A tryptophan on a strand is the landmark of this site, flanked by other hydrophobic side chains and by leucine-rich loops. It belongs to the target, a GyrI-like small molecule binding domain-containing protein from Streptomyces.

Target sequence: MLRPLLRPGYWCECWTRSPATGPRSVLLASIETDSPSEATGWVRITVRTIASALDRETAHDAWDWVTHGYKEAEDALTNGKAATFPLTQQDTHIEWILRPVSFLPLAHRESRRLPACAEQFTCPTTHKIARHQANGH

Starting minibinder, 75 residues: GEREFLLKIKAVLDAQGFPRGIVTETFDPRTGEWDAVVAATRPDPDGPPDVLADYLWFFHMDAAGELSASHIRLN

Here is the predicted structure of the unmutated complex.
Amino acid sequence: MLRPLLRPGYWCECWTRSPATGPRSVLLASIETDSPSEATGWVRITVRTIASALDRETAHDAWDWVTHGYKEAEDALTNGKAATFPLTQQDTHIEWILRPVSFLPLAHRESRRLPACAEQFTCPTTHKIARHQANGH
Amino acid sequence: GEREFLLKIKAVLDAQGFPRGIVTETFDPRTGEWDAVVAATRPDPDGPPDVLADYLWFFHMDAAGELSASHIRLN
Repeated sequence: MLRPLLRPGYWCECWTRSPATGPRSVLLASIETDSPSEATGWVRITVRTIASALDRETAHDAWDWVTHGYKEAEDALTNGKAATFPLTQQDTHIEWILRPVSFLPLAHRESRRLPACAEQFTCPTTHKIARHQANGH
Repeated sequence: GEREFLLKIKAVLDAQGFPRGIVTETFDPRTGEWDAVVAATRPDPDGPPDVLADYLWFFHMDAAGELSASHIRLN
């Protein structure tokens, strides 16, 4: 039996958008993991880290997710589905995106570089396969 | 098949110095062809050592096993 070349796992990102960053979202942080609980745990820790900076209404939503809502995200990941958690305070938007992914280990893996979030693009090569996943802009 | 496709993708990305790729692949059973989108990051070869270059790679393998590839830089 040949060893699989792809390794299943999860790619997790935190994005922000605010008047200070302009109209585009900015990637603040990302991790990779093979554990759904580690993926949601990362979001829970990150949310707790910023919780003191949230207003009362937003903080309430954040704590509800940290204590209860994360379980639905964990179940989604376990079942091969993506999960998101958005927070909005005034004009600032923060969003965590957790996605099941397939990793291809390569020869330079010792560098510990994290994969970038793949923004969806339209490309001449990808037009023929757009019916599969057409989110590459 | 799939293993042949992934080995060819790996060879291309290894030669380009990427440590890892995130692969989404699709097989078309009507044509016997494979397609993949790979998100990959490495140090920017033309920039400061702390600047990462983010790429989106597109691979296609026809039924005869011939690979074609293209990429775009995201940043």

All structures and binding effects described here are computed predictions, not measurements.

The binder's first strand pairs with the target backbone at Ser102, Leu104 and Leu106, while its first helix lies against target Leu5, Leu6 and Leu106. Each trial changes one binder residue in the incumbent, the best design so far.

## Trial 1: Pro19 to Val

Binder Pro19, in the first strand, makes a backbone hydrogen bond with target Leu106 and rests against His108 and Arg109. With Val, the design ranks far better and becomes the incumbent.

Of those contacts, Val19 keeps only His108. The pose shifts, bringing binder Ile9 onto target Leu104 and binder Arg20 onto target Trp11, while binder Lys10 leaves target Leu106. Valine favors strand geometry, so the gain may come from a better seating of the whole strand.

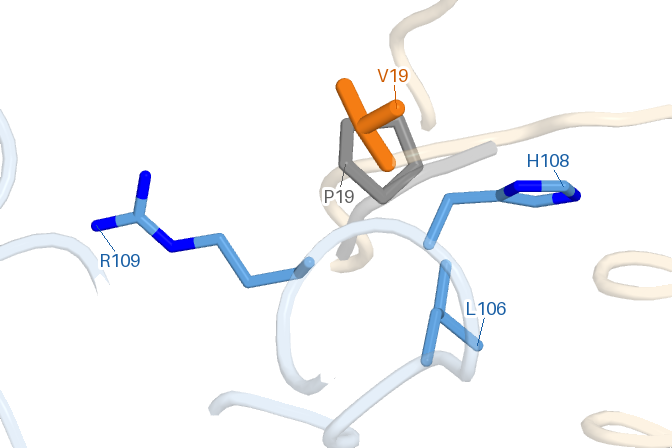
Pro19 to Val, with the old binder laid onto the new pose, shows the old side chain in gray, the new in orange, and target Leu106, His108 and Arg109 in blue. Dashes in these pictures mark polar contacts in a single prediction; only those that persist from model to model count as bonds in the text.

## Trial 2: Val19 to Glu

Val19, which leans on target His108, is replaced by the longer, acidic Glu. The variant is inferior by the score, and Val stays.

In a shifted pose, Glu19 retains His108 and adds a salt bridge to target Arg112. An exposed ion pair competes with water, and this one probably fails to make up for valine's strand preference.

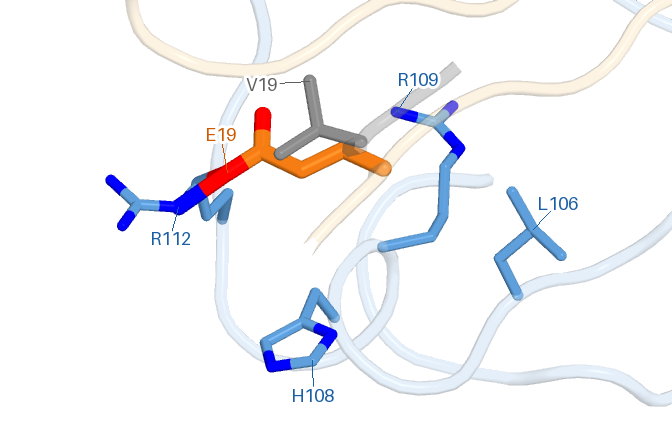
Val19 to Glu is shown with target Leu106, His108, Arg109 and Arg112.

## Trial 3: Arg20 to Val

Binder Arg20 lies against target Trp11 and Phe103 and forms a salt bridge with Glu32. Changing it to Val gives a design that ranks far worse.

Val20 only grazes target Leu106, the pose moves, and binder Asp14 loses its packing against that leucine. Valine seems too short to reach the aromatic rings, and it has no charge to offer the glutamate.

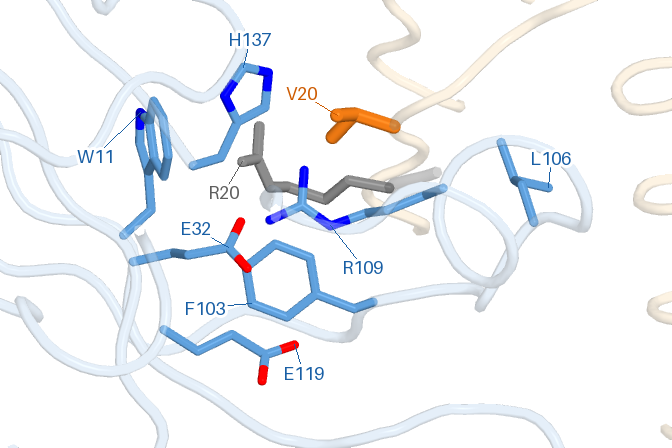
Arg20 to Val appears among target residues including Trp11, Glu32, Phe103 and Leu106.

## Trial 4: Lys10 to Arg

In the binder's first helix, Lys10 touches target Leu104 and donates a hydrogen bond to the backbone of Pro105. Arg in its place ranks about the same, so the incumbent stands.

The pose shifts, and Arg10 brushes target Leu5, Leu104, Pro105 and Leu106. Another long, positive side chain may be an adequate substitute even with looser contacts.

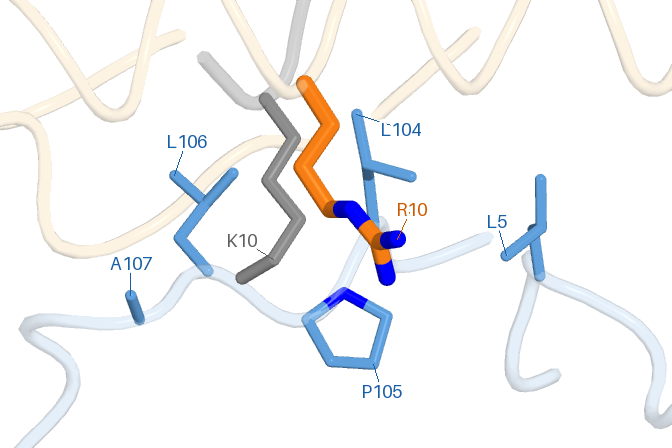
Lys10 to Arg is drawn with target Leu5 and Leu104 through Ala107.

## Trial 5: Asp14 to Glu

Binder Asp14 sits against target Leu106 and Ala107 and accepts a hydrogen bond from the Ala107 backbone. Lengthened to Glu, it yields a variant that ranks worse and is set aside.

Glu14 makes the same contacts, but from a shifted pose. Perhaps the extra methylene preserves the hydrogen bond only at the cost of displacing the helix.

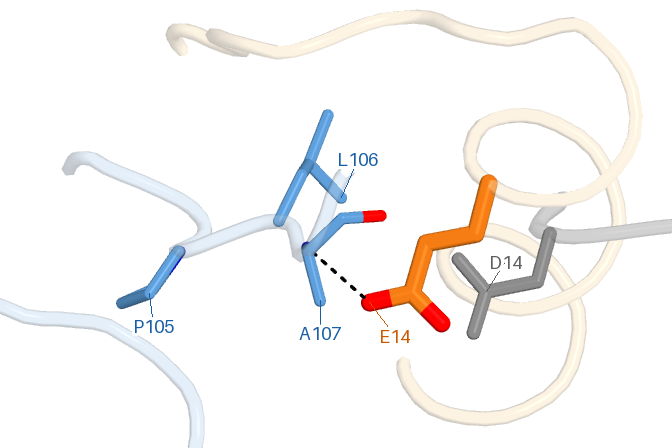
Asp14 to Glu is seen beside target Pro105, Leu106 and Ala107.

## Trial 6: Val19 to Asp

Val19, still in contact with target His108, now changes to Asp. By the score, the result is inferior to the incumbent.

The pose shifts, and Asp19 keeps His108 while gaining packing, a backbone hydrogen bond and a salt bridge with target Arg109. Both acids thus add contacts yet trail valine, which suggests that an uncharged, strand-favoring residue matters more here than ion pairing.

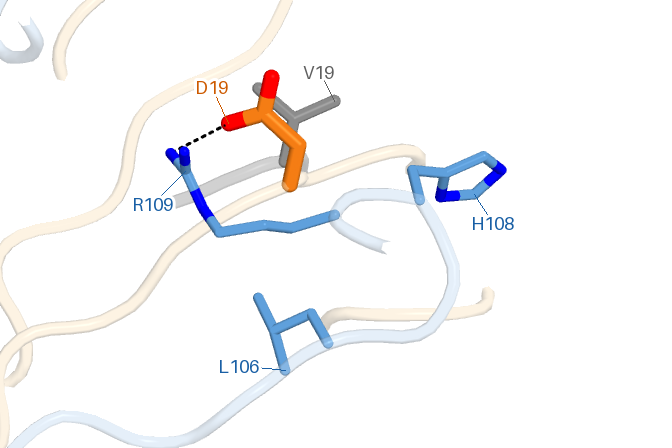
Val19 to Asp is shown with target Leu106, His108 and Arg109.

## Trial 7: Gly21 to Ala

Gly21, in the binder's first strand, shares a backbone hydrogen bond with target Leu104. The change to Ala is superior by the score and is carried forward with Val19.

Ala21 preserves the hydrogen bond and adds packing against target Leu106. Its methyl group plausibly fills a small hydrophobic gap while limiting the backbone freedom that glycine allows.

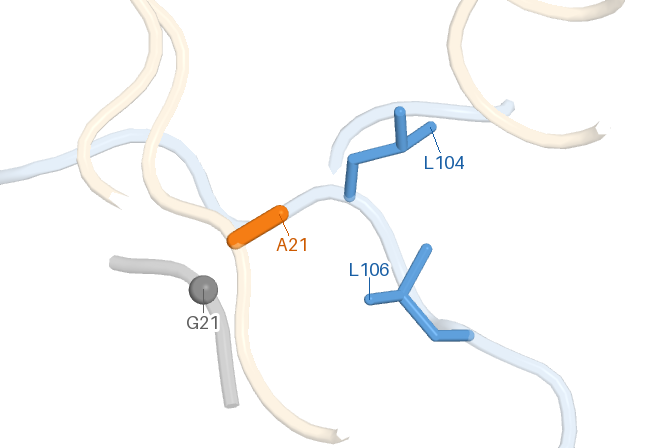
Gly21 to Ala appears next to target Leu104 and Leu106.

## Trial 8: Pro49 to Leu

Binder Pro49 lies in a loop and has no consistent contact with the target. With Leu there, the design ranks far worse, and Pro is retained.

The variant cannot be placed reliably on the target, so contacts do not explain the result. Proline restricts the backbone and may hold this loop in a shape that the binder's fold needs.

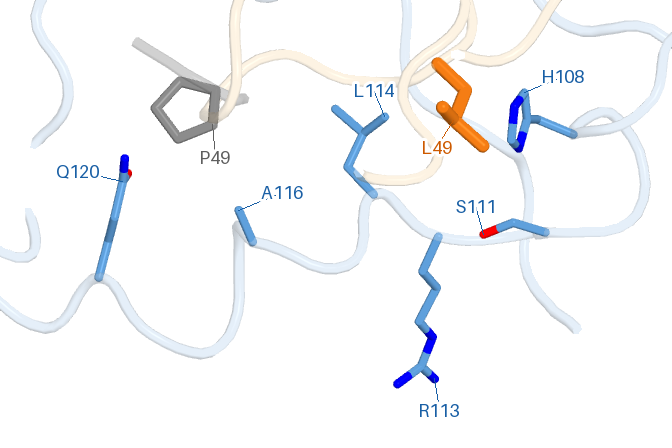
Pro49 to Leu, with the variant laid onto the earlier design's pose, is shown with target residues including His108, Arg113 and Leu114.

## Trial 9: Leu52 to Glu

Leu52, in the binder's third strand, makes only glancing contact with target Leu114. Substituting Glu leaves the ranking essentially unchanged, and the incumbent keeps Leu.

Glu52 finds no lasting partner on the target. The original touch probably contributes little.

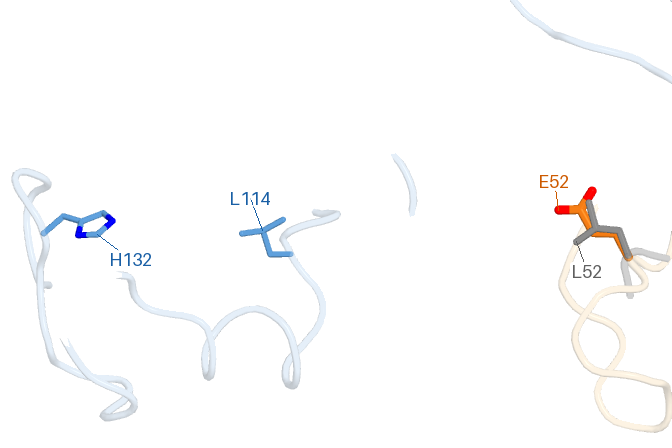
Leu52 to Glu is drawn with target Leu114 and His132.

## Trial 10: Glu25 to Asp

Binder Glu25, in the first strand, just reaches target Leu6. Shortening it to Asp makes the design far inferior by the score.

No dependable pose emerges, and so faint an original contact hardly accounts for the drop. Aspartate is a poorer strand former than glutamate and might unsettle the strand that pairs with the target.

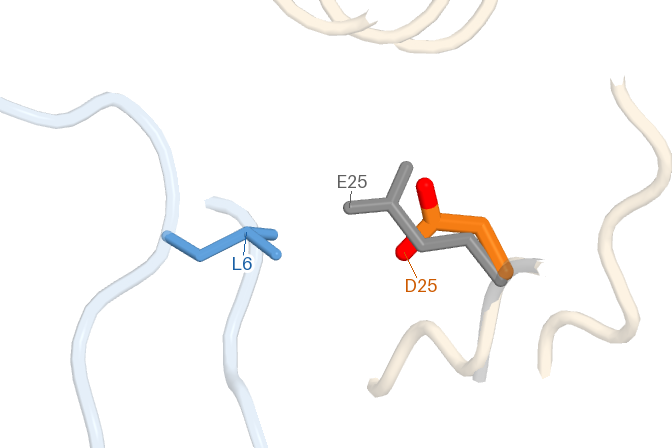
Glu25 to Asp is shown near target Leu6, with the variant laid onto the earlier design's pose.

## Trial 11: Arg3 to Asp

Early in the first helix, binder Arg3 contacts target Leu2 and Leu5 and hydrogen bonds to the backbone of the target's own Arg3. Asp reverses the charge. The variant ranks about level with the incumbent and is not adopted.

Asp3 retains only the Leu5 contact. The lost interactions may be worth little, or an acid near the helix's amino terminus may compensate by stabilizing it.

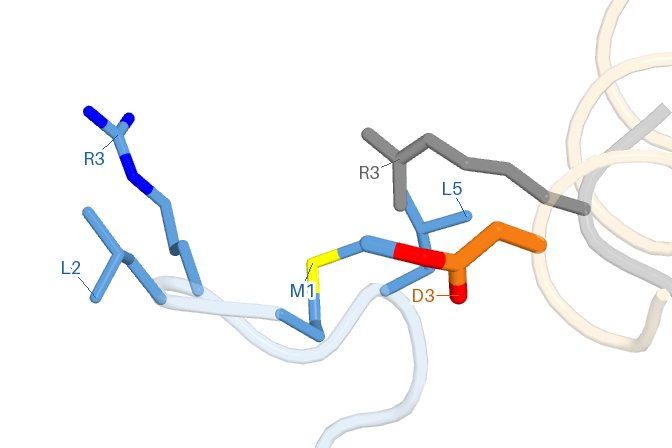
Binder Arg3 to Asp appears with target Met1, Leu2, Arg3 and Leu5.

## Trial 12: Lys10 to Asp

In the incumbent, Lys10 hydrogen bonds to the backbone of target Pro105. Reversing its charge with Asp produces a design that ranks far worse.

The prediction settles on no trustworthy pose. Unlike Lys and Arg, the short Asp side chain cannot donate a hydrogen bond to a carbonyl, and it is unfavorable in mid-helix. Either could contribute.

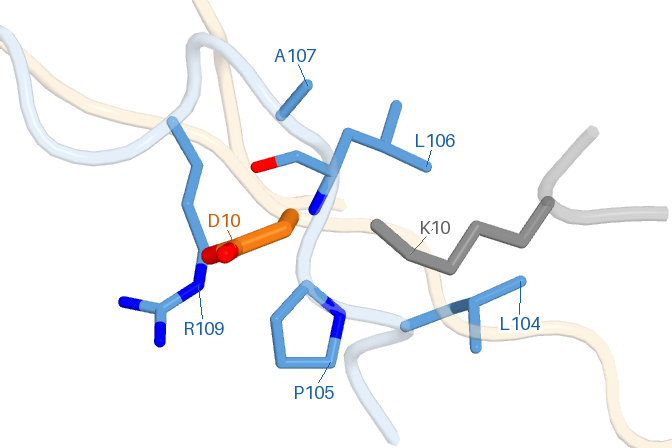
Lys10 to Asp, with the variant laid onto the earlier design's pose, is seen beside target Leu104 through Ala107 and Arg109.

## Trial 13: Arg20 to Lys

Binder Arg20, with its contacts to target Trp11, Phe103 and Glu32, changes to Lys, which is also positive. The variant ranks worse, so Arg remains.

Lys20 merely skims target Trp11, Glu32 and Leu106. Together with the Val result, this suggests that length and charge help, but that arginine's flat guanidinium group suits the aromatic surface better than an amine does.

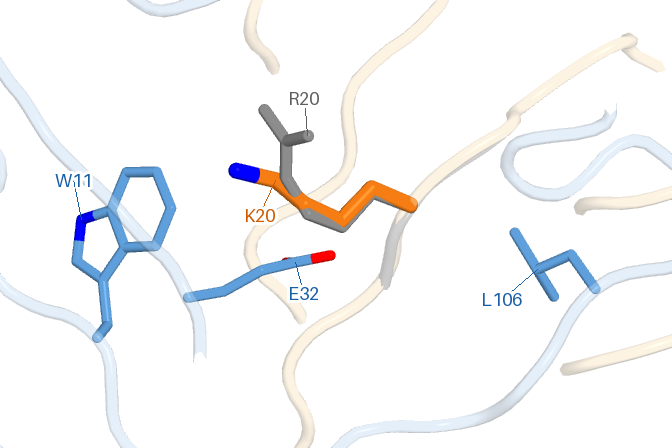
Arg20 to Lys is shown with target Trp11, Glu32 and Leu106, the old binder laid onto the new pose.

## Trial 14: Ala39 to Glu

Ala39, in the binder's second strand, has no persistent target contact. Glu at this position ranks better and joins Val19 and Ala21 in the incumbent.

Glu39 forms a salt bridge with target Arg99, and in the shifted pose binder Lys10 settles against target Leu104. The likely benefit is that the interface now extends to a charge that alanine cannot engage.

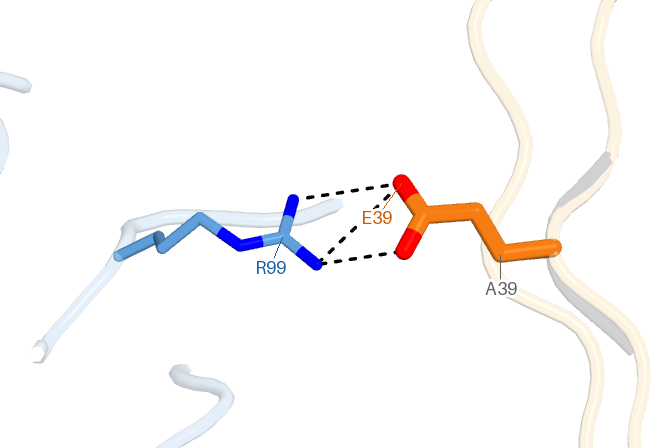
Ala39 to Glu is drawn with target Arg99.

## Trial 15: Glu39 to Trp

Binder Glu39, paired with target Arg99, is exchanged for the bulky Trp. This design is far inferior by the score, and Glu stays.

Trp39 gives up the salt bridge and lies against target Trp11 and His127. The pose shifts, and binder Lys10 gains a salt bridge to target Glu110. These new contacts apparently cannot repay the lost pairing and the rearrangement around a large ring.

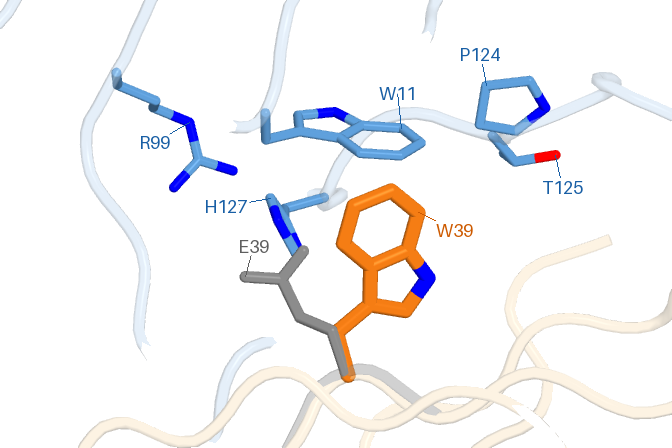
Glu39 to Trp, with the old binder laid onto the new pose, appears among target residues including Trp11, Arg99 and His127.

## Trial 16: Arg3 to Phe

Binder Arg3, which touches target Leu2 and Leu5 and bonds to the backbone of target Arg3, changes to Phe. The result ranks worse than the incumbent.

Phe3 keeps only Leu5, in a shifted pose. Asp loses the same contacts with no clear penalty, so their loss alone is an unlikely explanation. The ring's bulk may be responsible, although the two changes are made in different incumbents.

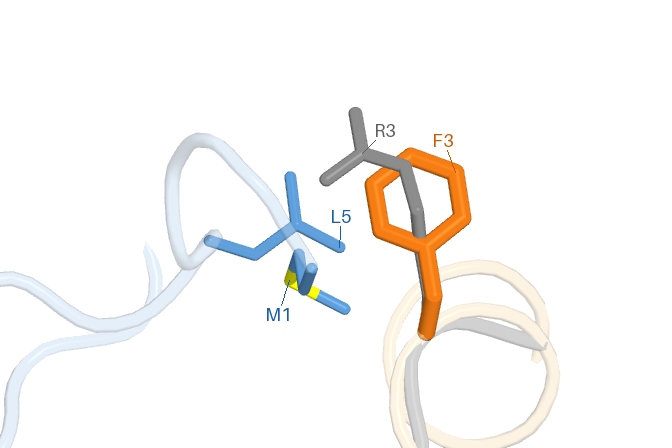
Arg3 to Phe is shown with target Met1 and Leu5, the old binder laid onto the new pose.

## What this target wants

The best design overall comes from trial 14. It combines Pro19 to Val, Gly21 to Ala and Ala39 to Glu, ranks far better than the start, and has a confidently predicted interface.

Final sequence: GEREFLLKIKAVLDAQGFVRAIVTETFDPRTGEWDAVVEATRPDPDGPPDVLADYLWFFHMDAAGELSASHIRLN

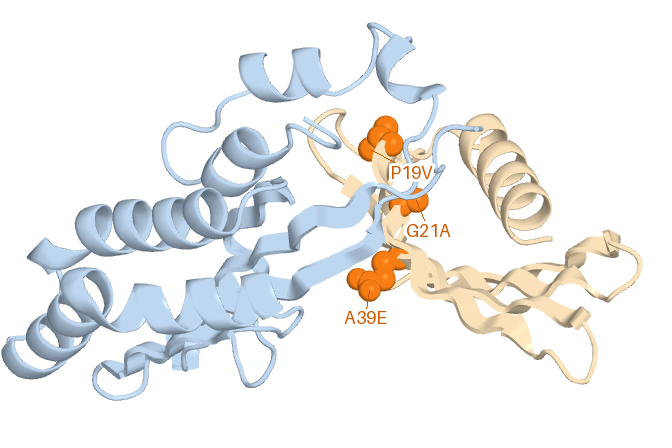
The whole final complex shows the target in pale blue and the binder in pale orange, with side chains that differ from the start as orange spheres.

The predictions favor a binder strand paired with the target backbone at Ser102 and Leu104. Along it, they prefer Val at position 19 over proline or an acid, and a small Ala at 21 against target Leu106. Position 20 does best with Arg against target Trp11 and Phe103, packing that persists in the final design although the salt bridge to Glu32 does not. Binder Ile22 covers target Trp11, Val101 and Phe103, and binder Val23 meets target Leu6 and Leu104, though neither is varied here.

On the binder's helix, the likewise untested Leu6, Leu7, Ile9 and Leu13 face the target's leucines. The predictions favor a long, positive side chain at 10 and Asp at 14, both directed toward the target backbone, while position 3 accepts Arg or Asp more readily than Phe. On the second strand, they favor Glu at 39 opposite target Arg99.

For predicted binding, the changes most to be avoided are Asp at 10, Val at 20 and Trp at 39, along with Asp at 25 and Leu at 49, where the original Glu and Pro may support the binder's shape despite making little or no contact with the target.